User: The target is a Bacillaceae transglycosylase: MNVTCNEGCQKEFKITEIKTDLVEKLPGNVERFYFACPNCAQVYTSYFLDDSMKEMQQEIRELKSKQNLKIKQKNRLMTLTRKLAAMNERHKKAYREATENHG

The starting nanobody is: QVQLVESGGGLVQAGDSLRLSCAASGRIYDLYAVAWFRQAPGKEREFVAAIESSGSLTYYADSVRGRFTISKDNAKNTVNLRMNSLKSEDTAIYYCAAMLVLLDDDIDTEKLYDYWGQGTQVTVSS

Predicted complex (target, then binder):
């Protein structure tokens, strides 16, 4: 699988060429997972996690592993997925503001 | 409650270009990675291309590298696949799909995609 470095050098690289274990710890027990372009070192955020998000991820994965979810389980999965997405976006926005406004 | 709707499929000649569009609901468009998968008759569905929610990263299968371009149109909330230099091997049903990336999830892993469109047929004649 090939990835294009759209915010940096515009070169393609194989996904296998990146380190995927890079973690930055942020205030409030928030972890930022990231990687860098192997050609130009442009940094990309993969996702954010806090303690409550880890619990939701585990429940989402358990629900997704099941065959033939009941209606209540389908609704729970949708609710958790939407909430987790919103929480990740809040962290992404806060991170962007903190790093871009420092100039 | 339809989450993803594909359009733009059709019959074209080898060497032609075609543009597929995936209309996404606002929350999916803003928060989810979106990918195109395709399935040729008698074959397993395969990853084609993906774009993360911010648009910063684009991913391509080796078979389409240099020919296909995935992009986001924020004015229309669409994820588009521009397919150039089409080959008969590109004939398939193309599906738009969306996933929330969790931990070290691989963006090309079909079973991790939460939402799927109904598919659009692309046929490339020689």
């Amino acid at each position: 699988m090939n990835v294009t470095c759209n915010e940096g050098c515009q070169k393609e690289f194989k996904i296998t060429e990146i380190k995927t274990d890079l973690v930055e710890k942020l205030p409030g027990n928030v972890e930022r997972f990231y990687f860098a372009c192997p050609n130009c070192a442009q940094v990309y955020t993969s996702y954010f996690l806090d303690d409550s998000m880890k619990e939701m991820q585990q429940e989402i994965r358990e629900l997704k592993s099941k065959q033939n979810l009941k209606i209540k389980q389908k609704n729970r999965l949708m609710t958790l997925t939407r909430k987790l997405a919103a929480m990740n976006e809040r962290h992404k926005k806060a991170y962007r503001e903190a790093t871009e406004n420092h100039g | 409650q339809v989450q993803l709707v594909e359009s733009g499929g059709g019959l074209v000649q080898a060497g032609d270009s075609l543009r597929l569009s995936c209309a996404a609901s606002g929350r999916i468009y803003d928060l989810y990675a979106v990918a195109w998968f395709r399935q040729a008759p008698g074959k397993e569905r395969e990853f084609v291309a993906a774009i993360e929610s911010s648009g910063s990263l684009t991913y391509y299968a080796d078979s389409v590298r240099g020919r296909f371009t995935i992009s986001k149109d924020n004015a229309k909330n669409t994820v588009n696949l521009r397919m150039n230099s089409l080959k008969s091997e590109d004939t398939a049903i193309y599906y738009c799909a969306a996933m929330l990336v969790l931990l070290d999830d691989d963006i090309d892993t079909e079973k991790l995609y939460d939402y799927w469109g109904q598919g659009t047929q692309v046929t490339v004649s020689s």

What is the site like?

Expert: It spans target strands, including N2 to C5 and Y44 to Y47, and a helical surface bearing K64, R82 and K92. All structures and binding outcomes here are predictions, with no measurements behind them. Numbering is sequential along each chain, not an antibody scheme. Each round is compared with the reference, the best design so far.

User: The start has no reliable pose to read contacts from. Is the G55L, L103R variant going to bind the target worse?

Expert: Yes, it is predicted to be worse. These CDR2 and CDR3 changes leave the pose uncertain and the loss unexplained.

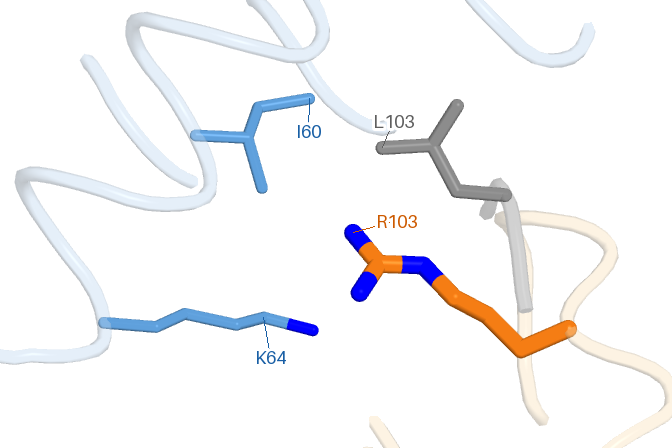
L103R near target I60 and K64, with the old side chain gray, the new orange and target residues blue. These views use one predicted model apiece and draw its polar contacts as dashes; the text goes by what most predictions agree on, which may be fewer bonds.

User: Are T58Y, L103F and L112I expected to increase the starting design's affinity?

Expert: No; a decrease is expected. Placement remains unresolved with the added aromatic rings.

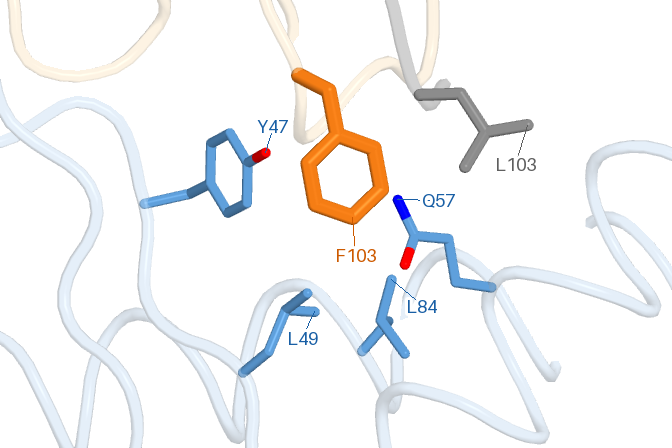
L103F near target Y47, L49, Q57 and L84.

User: Would S56F with Y59V, both in CDR2, hurt the binder's grip?

Expert: Yes, modelled binding weakens, again without dependable contacts to say why.

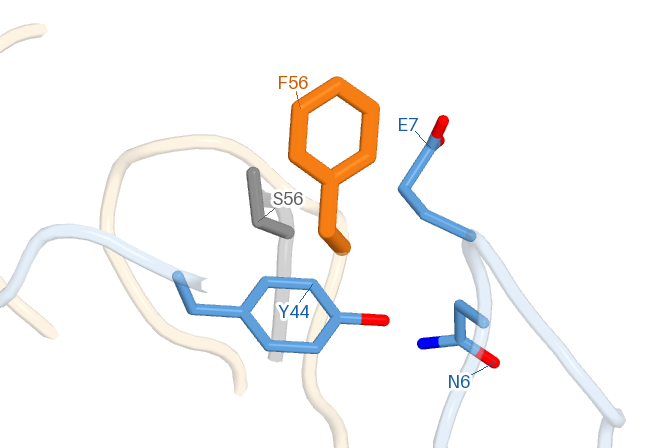
S56F near target N6, E7 and Y44.

User: Is the CDR3 variant L100H, D105R going to bind worse?

Expert: No, about equally in the prediction. Its pose is unsettled, and the start remains the reference.

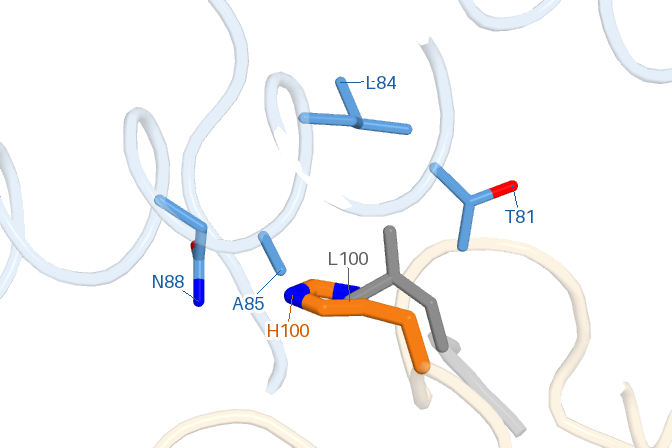
L100H near target T81, L84 and A85.

User: Are S54G and G55R in CDR2 expected to increase affinity?

Expert: Yes, an increase is expected, and both carry forward. A credible pose appears: R55 rests against target T45 and hydrogen-bonds to its backbone, while G54 grazes target E7. Arginine may anchor a loop that glycine lets bend, but neither change is isolated.

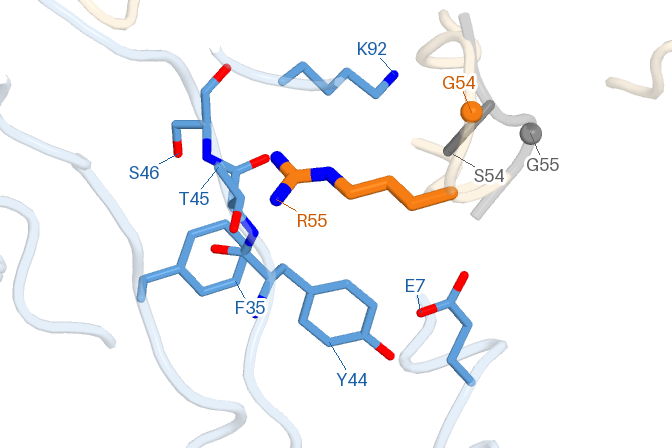
G55R and S54G near target E7, Y44 and T45.

User: Would V34I with T58S hurt the grip? V34 has no steady contact; T58 pairs backbones with target T4 and hydrogen-bonds to target N6.

Expert: Yes, predicted binding weakens. S58 keeps both bonds and I34 finds no partner, but V101 loses target L84 and A85. The larger isoleucine may disturb CDR3 indirectly.

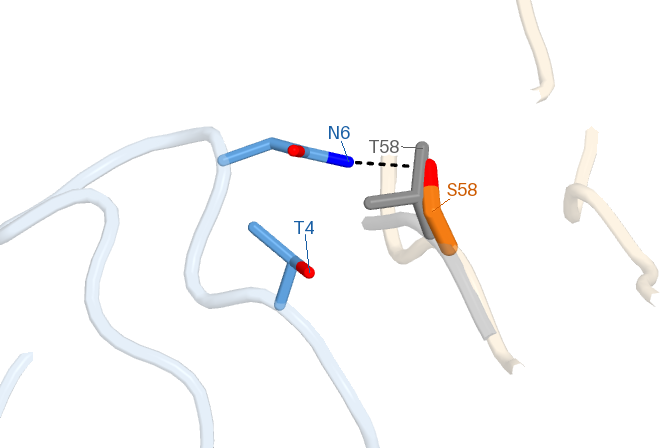
T58S near target T4 and N6.

User: Is the D30E, L57Y variant going to bind worse? D30 in CDR1 lies against like-charged target E89, and L57 against target F35 and Y44.

Expert: Yes, it is predicted to be far worse, with no reliable pose left. Tyrosine may be too bulky for leucine's niche, though D30E could contribute.

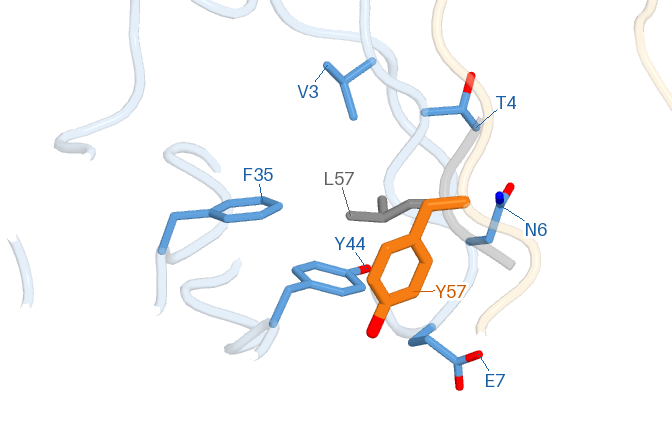
L57Y near target V3, F35 and Y44.

User: Are Y59F and L100D expected to increase affinity? Y59 touches target M1 and V3; L100 touches target T81 and R82.

Expert: No; a decrease is expected. F59 keeps its partners, whereas D100 loses target R82 despite the opposite charge. That spot probably prefers nonpolar packing.

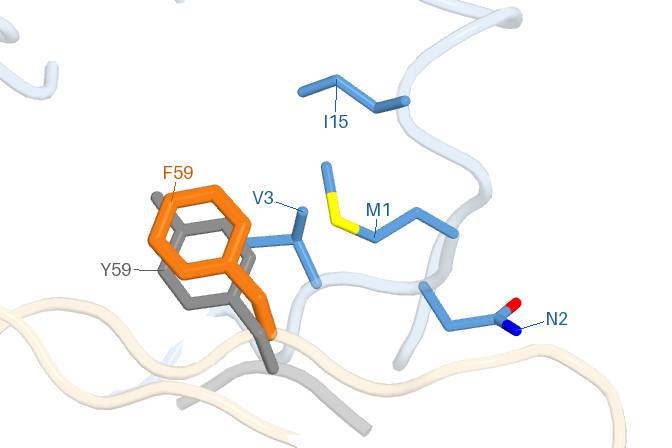
Y59F near target M1 and V3.

User: Would E52R, T58S and D105N hurt the grip? E52 and D105 lack steady contacts, while T58 bonds to target T4 and N6.

Expert: No, predicted binding improves greatly, and all three join the reference. R52 hydrogen-bonds to the backbone of target T45, N105 bonds to target D21, and S58 keeps threonine's bonds. Replacing idle acids with hydrogen-bond donors plausibly helps, though the credit cannot be divided.

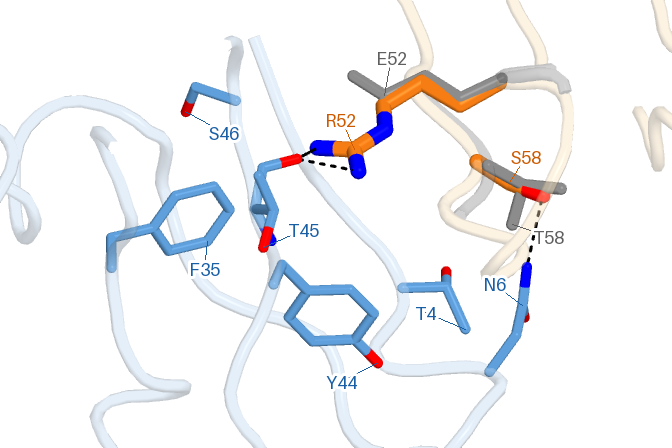
T58S and E52R near target T4, N6 and T45.

User: Is the L57F, N105M, D114E variant going to bind worse? L57 nestles among target V3, F35 and Y44, N105 bonds to target D21, and D114 forms a salt bridge with target K64.

Expert: Yes, computed binding is far worse. E114 keeps the bridge, but F57 trades target Y44 for I18, M105 disengages, and R52 loses its bond as the pose shifts. A ring at 57 may again fit badly.

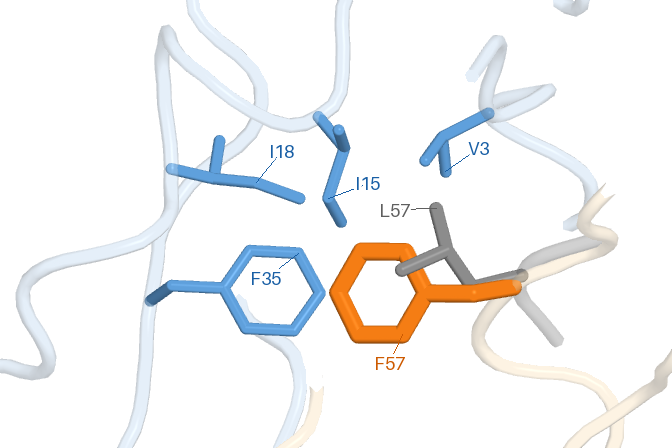
L57F near target V3, I18 and F35.

User: Are Y59Q, L100Y and I107A expected to increase affinity? Y59 and I107 both touch target M1, and L100 meets target T81 and R82.

Expert: No; a large decrease is expected, and the pose becomes uncertain. Stripping nonpolar cover from target M1 while crowding the helix could explain it.

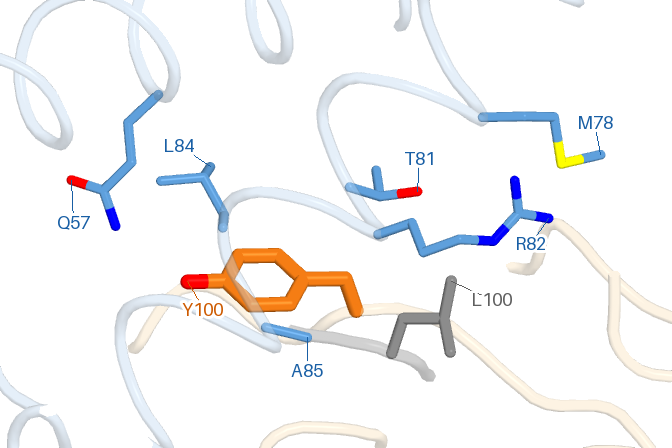
L100Y near target T81, R82 and A85.

User: Would R55N with L102V hurt the grip? R55 now leans on target Y44, and L102 on target Y47.

Expert: Yes, modelled binding weakens. Both contacts survive, and new hydrogen bonds reach target T45 and Q57. However, Y32 loses its bond to target S46 and the bonds of S56 rearrange, which may outweigh those gains.

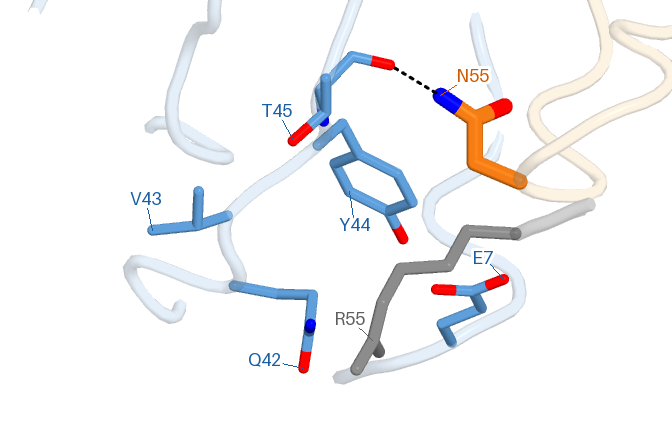
R55N near target Y44 and T45.

User: Is the S53W, G54D variant going to bind worse? S53 has no steady contact, and G54 only brushes target K92.

Expert: No, it is predicted to bind better and becomes the reference. D54 forms a salt bridge with target K92, while W53 has no lasting partner. The charge pairing is the likelier cause, though the changes come together.

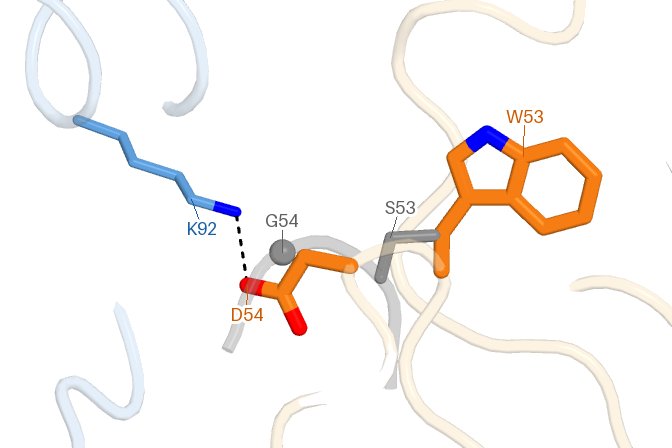
G54D and S53W with target K92.

User: Are Y29F, D114E and Y115W expected to increase affinity? Y29 has no steady partner, D114 pairs with target K64, and Y115 touches target M78 and hydrogen-bonds to target R82.

Expert: No; a decrease is expected. F29 settles against the target helix and E114 keeps its bridge, but W115 only skims target R82, and D30 loses its salt bridge to that arginine. Loosening the hold there may be the cost.

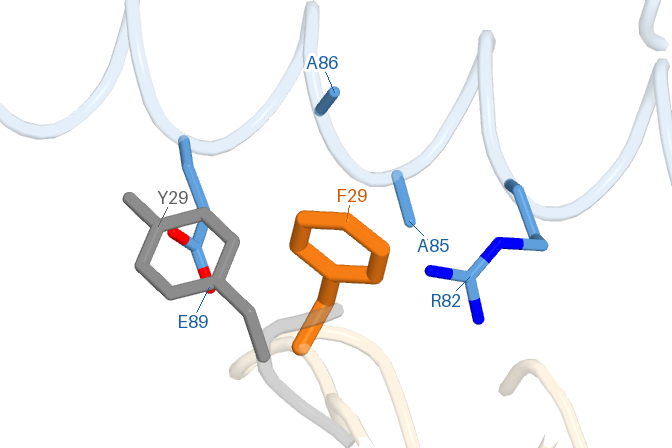
Y29F near target R82, A85, A86 and E89.

User: Would R52L with S56G hurt the grip? R52 bonds to the backbone of target T45; S56 pairs backbones with target N6 and touches target E7 and Y44.

Expert: Yes, weaker binding is predicted. Leucine's side chain cannot donate arginine's bond, and G56 makes backbone bonds but loses serine's packing. Either loss could matter.

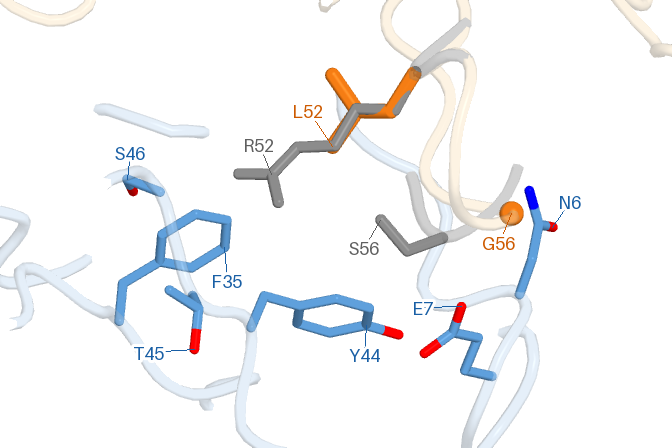
S56G and R52L near target N6, E7 and T45.

User: Is the Y29F, S58A variant going to bind worse? Y29 is unengaged, while S58 bonds to target T4 and N6.

Expert: Yes, worse in the prediction. The pose shifts, with F29 again meeting the helix and A58 losing both bonds. The hydroxyl at 58 may keep the strands aligned, though Y29F could also be responsible.

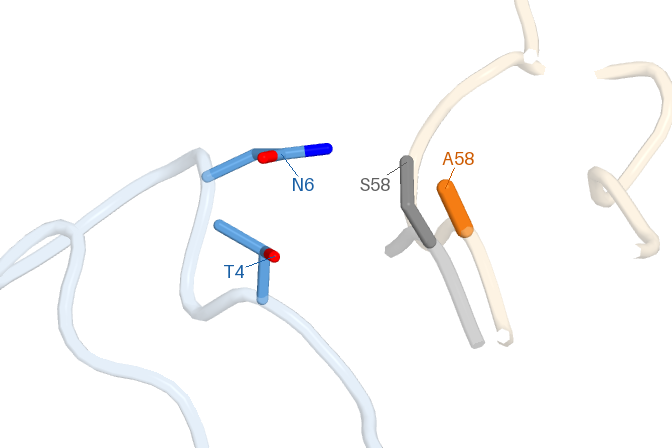
S58A near target T4 and N6.

User: Are R55N, L100G and N105H expected to increase affinity? The R55 backbone now bonds to target N6, L100 rests on target T81 and R82, and N105 only grazes target S46 and Y47.

Expert: No; a decrease is expected. N55 touches target E7, H105 has no steady partner, and G100 scarcely reaches the helix. Losing leucine's packing probably contributes.

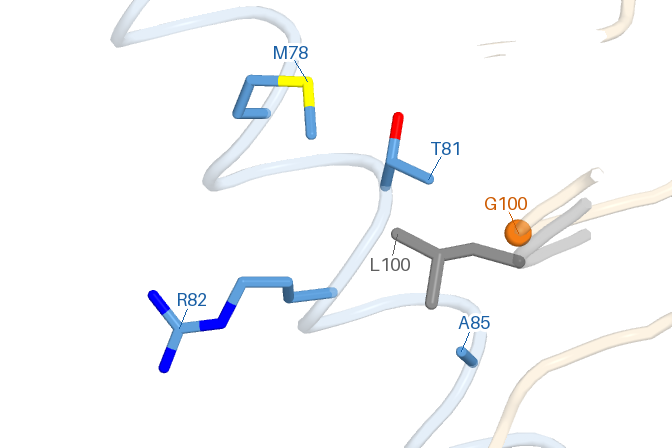
L100G near target T81, R82 and A85.

User: Would Y59F with N105Y hurt the grip? Y59 covers target M1 and V3, and N105 brushes target S46 and Y47.

Expert: No, predicted binding holds steady, and the reference stays. F59 keeps its contacts, suggesting the ring matters more than the hydroxyl. Y105 touches target T20 and hydrogen-bonds to target S46, without evident net benefit.

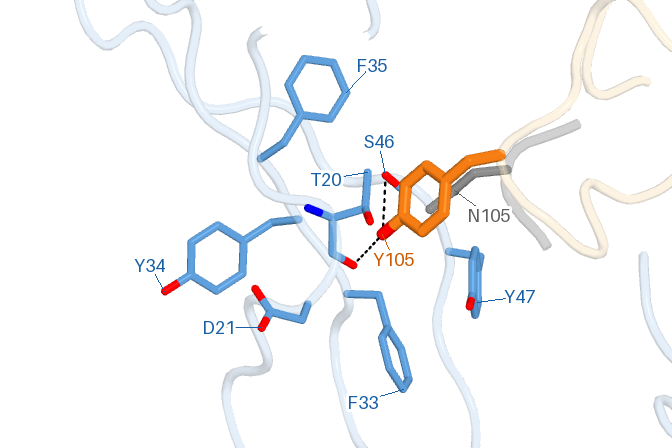
N105Y near target T20 and S46.

User: Is the S58D, L100I variant going to bind worse? S58 bonds to target T4 and N6, and L100 contacts target T81 and R82.

Expert: Yes, computed binding is worse. Those contacts persist and I100 adds target M78, but S56 loses its backbone pairing with target N6. The contacts give no firmer explanation.

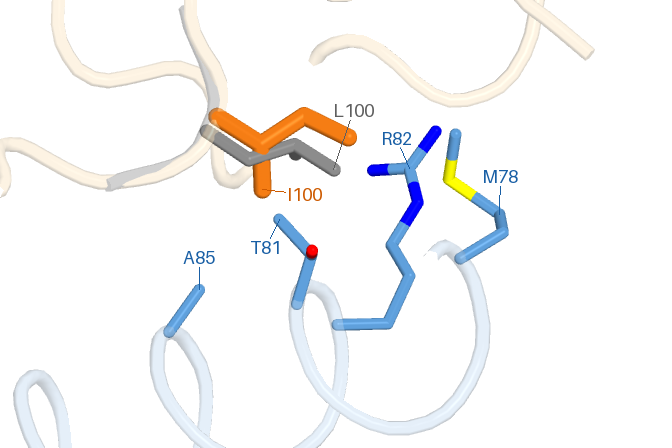
L100I near target M78, T81 and R82.

User: Which design comes out best overall?

Expert: The one carrying E52R, S53W, S54D, G55R, T58S and D105N, predicted to bind far better than the start: QVQLVESGGGLVQAGDSLRLSCAASGRIYDLYAVAWFRQAPGKEREFVAAIRWDRSLSYYADSVRGRFTISKDNAKNTVNLRMNSLKSEDTAIYYCAAMLVLLDNDIDTEKLYDYWGQGTQVTVSS

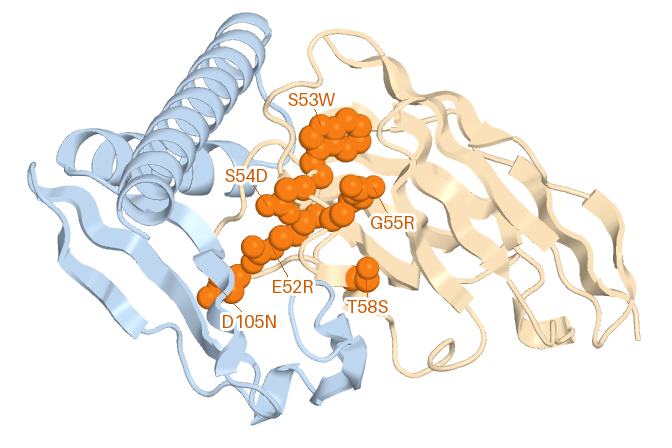
The final complex, with the target pale blue, the binder pale orange and side chains that differ from the start as orange spheres.

User: What does this target want from a binder?

Expert: The predictions favor a CDR2 whose backbone pairs with the target's N-terminal strand. They favor arginine at 52 donating to the backbone of target T45, an acid at 54 facing target K92, small hydroxyl side chains at 56 and 58, leucine at 57 against target F35 and Y44, and an aromatic ring at 59 over target M1 and V3.

On the helical side, they favor nonpolar L100 and V101, acidic D30, D104 and D114 opposite target R82, R61 and K64 respectively, and Y115 bonding to target R82.

They disfavor designs with rings at 57, with aspartate, glycine or tyrosine at 100, or with new contacts gained at the expense of established bonds. Every round combines changes, so these single-position preferences remain inferences.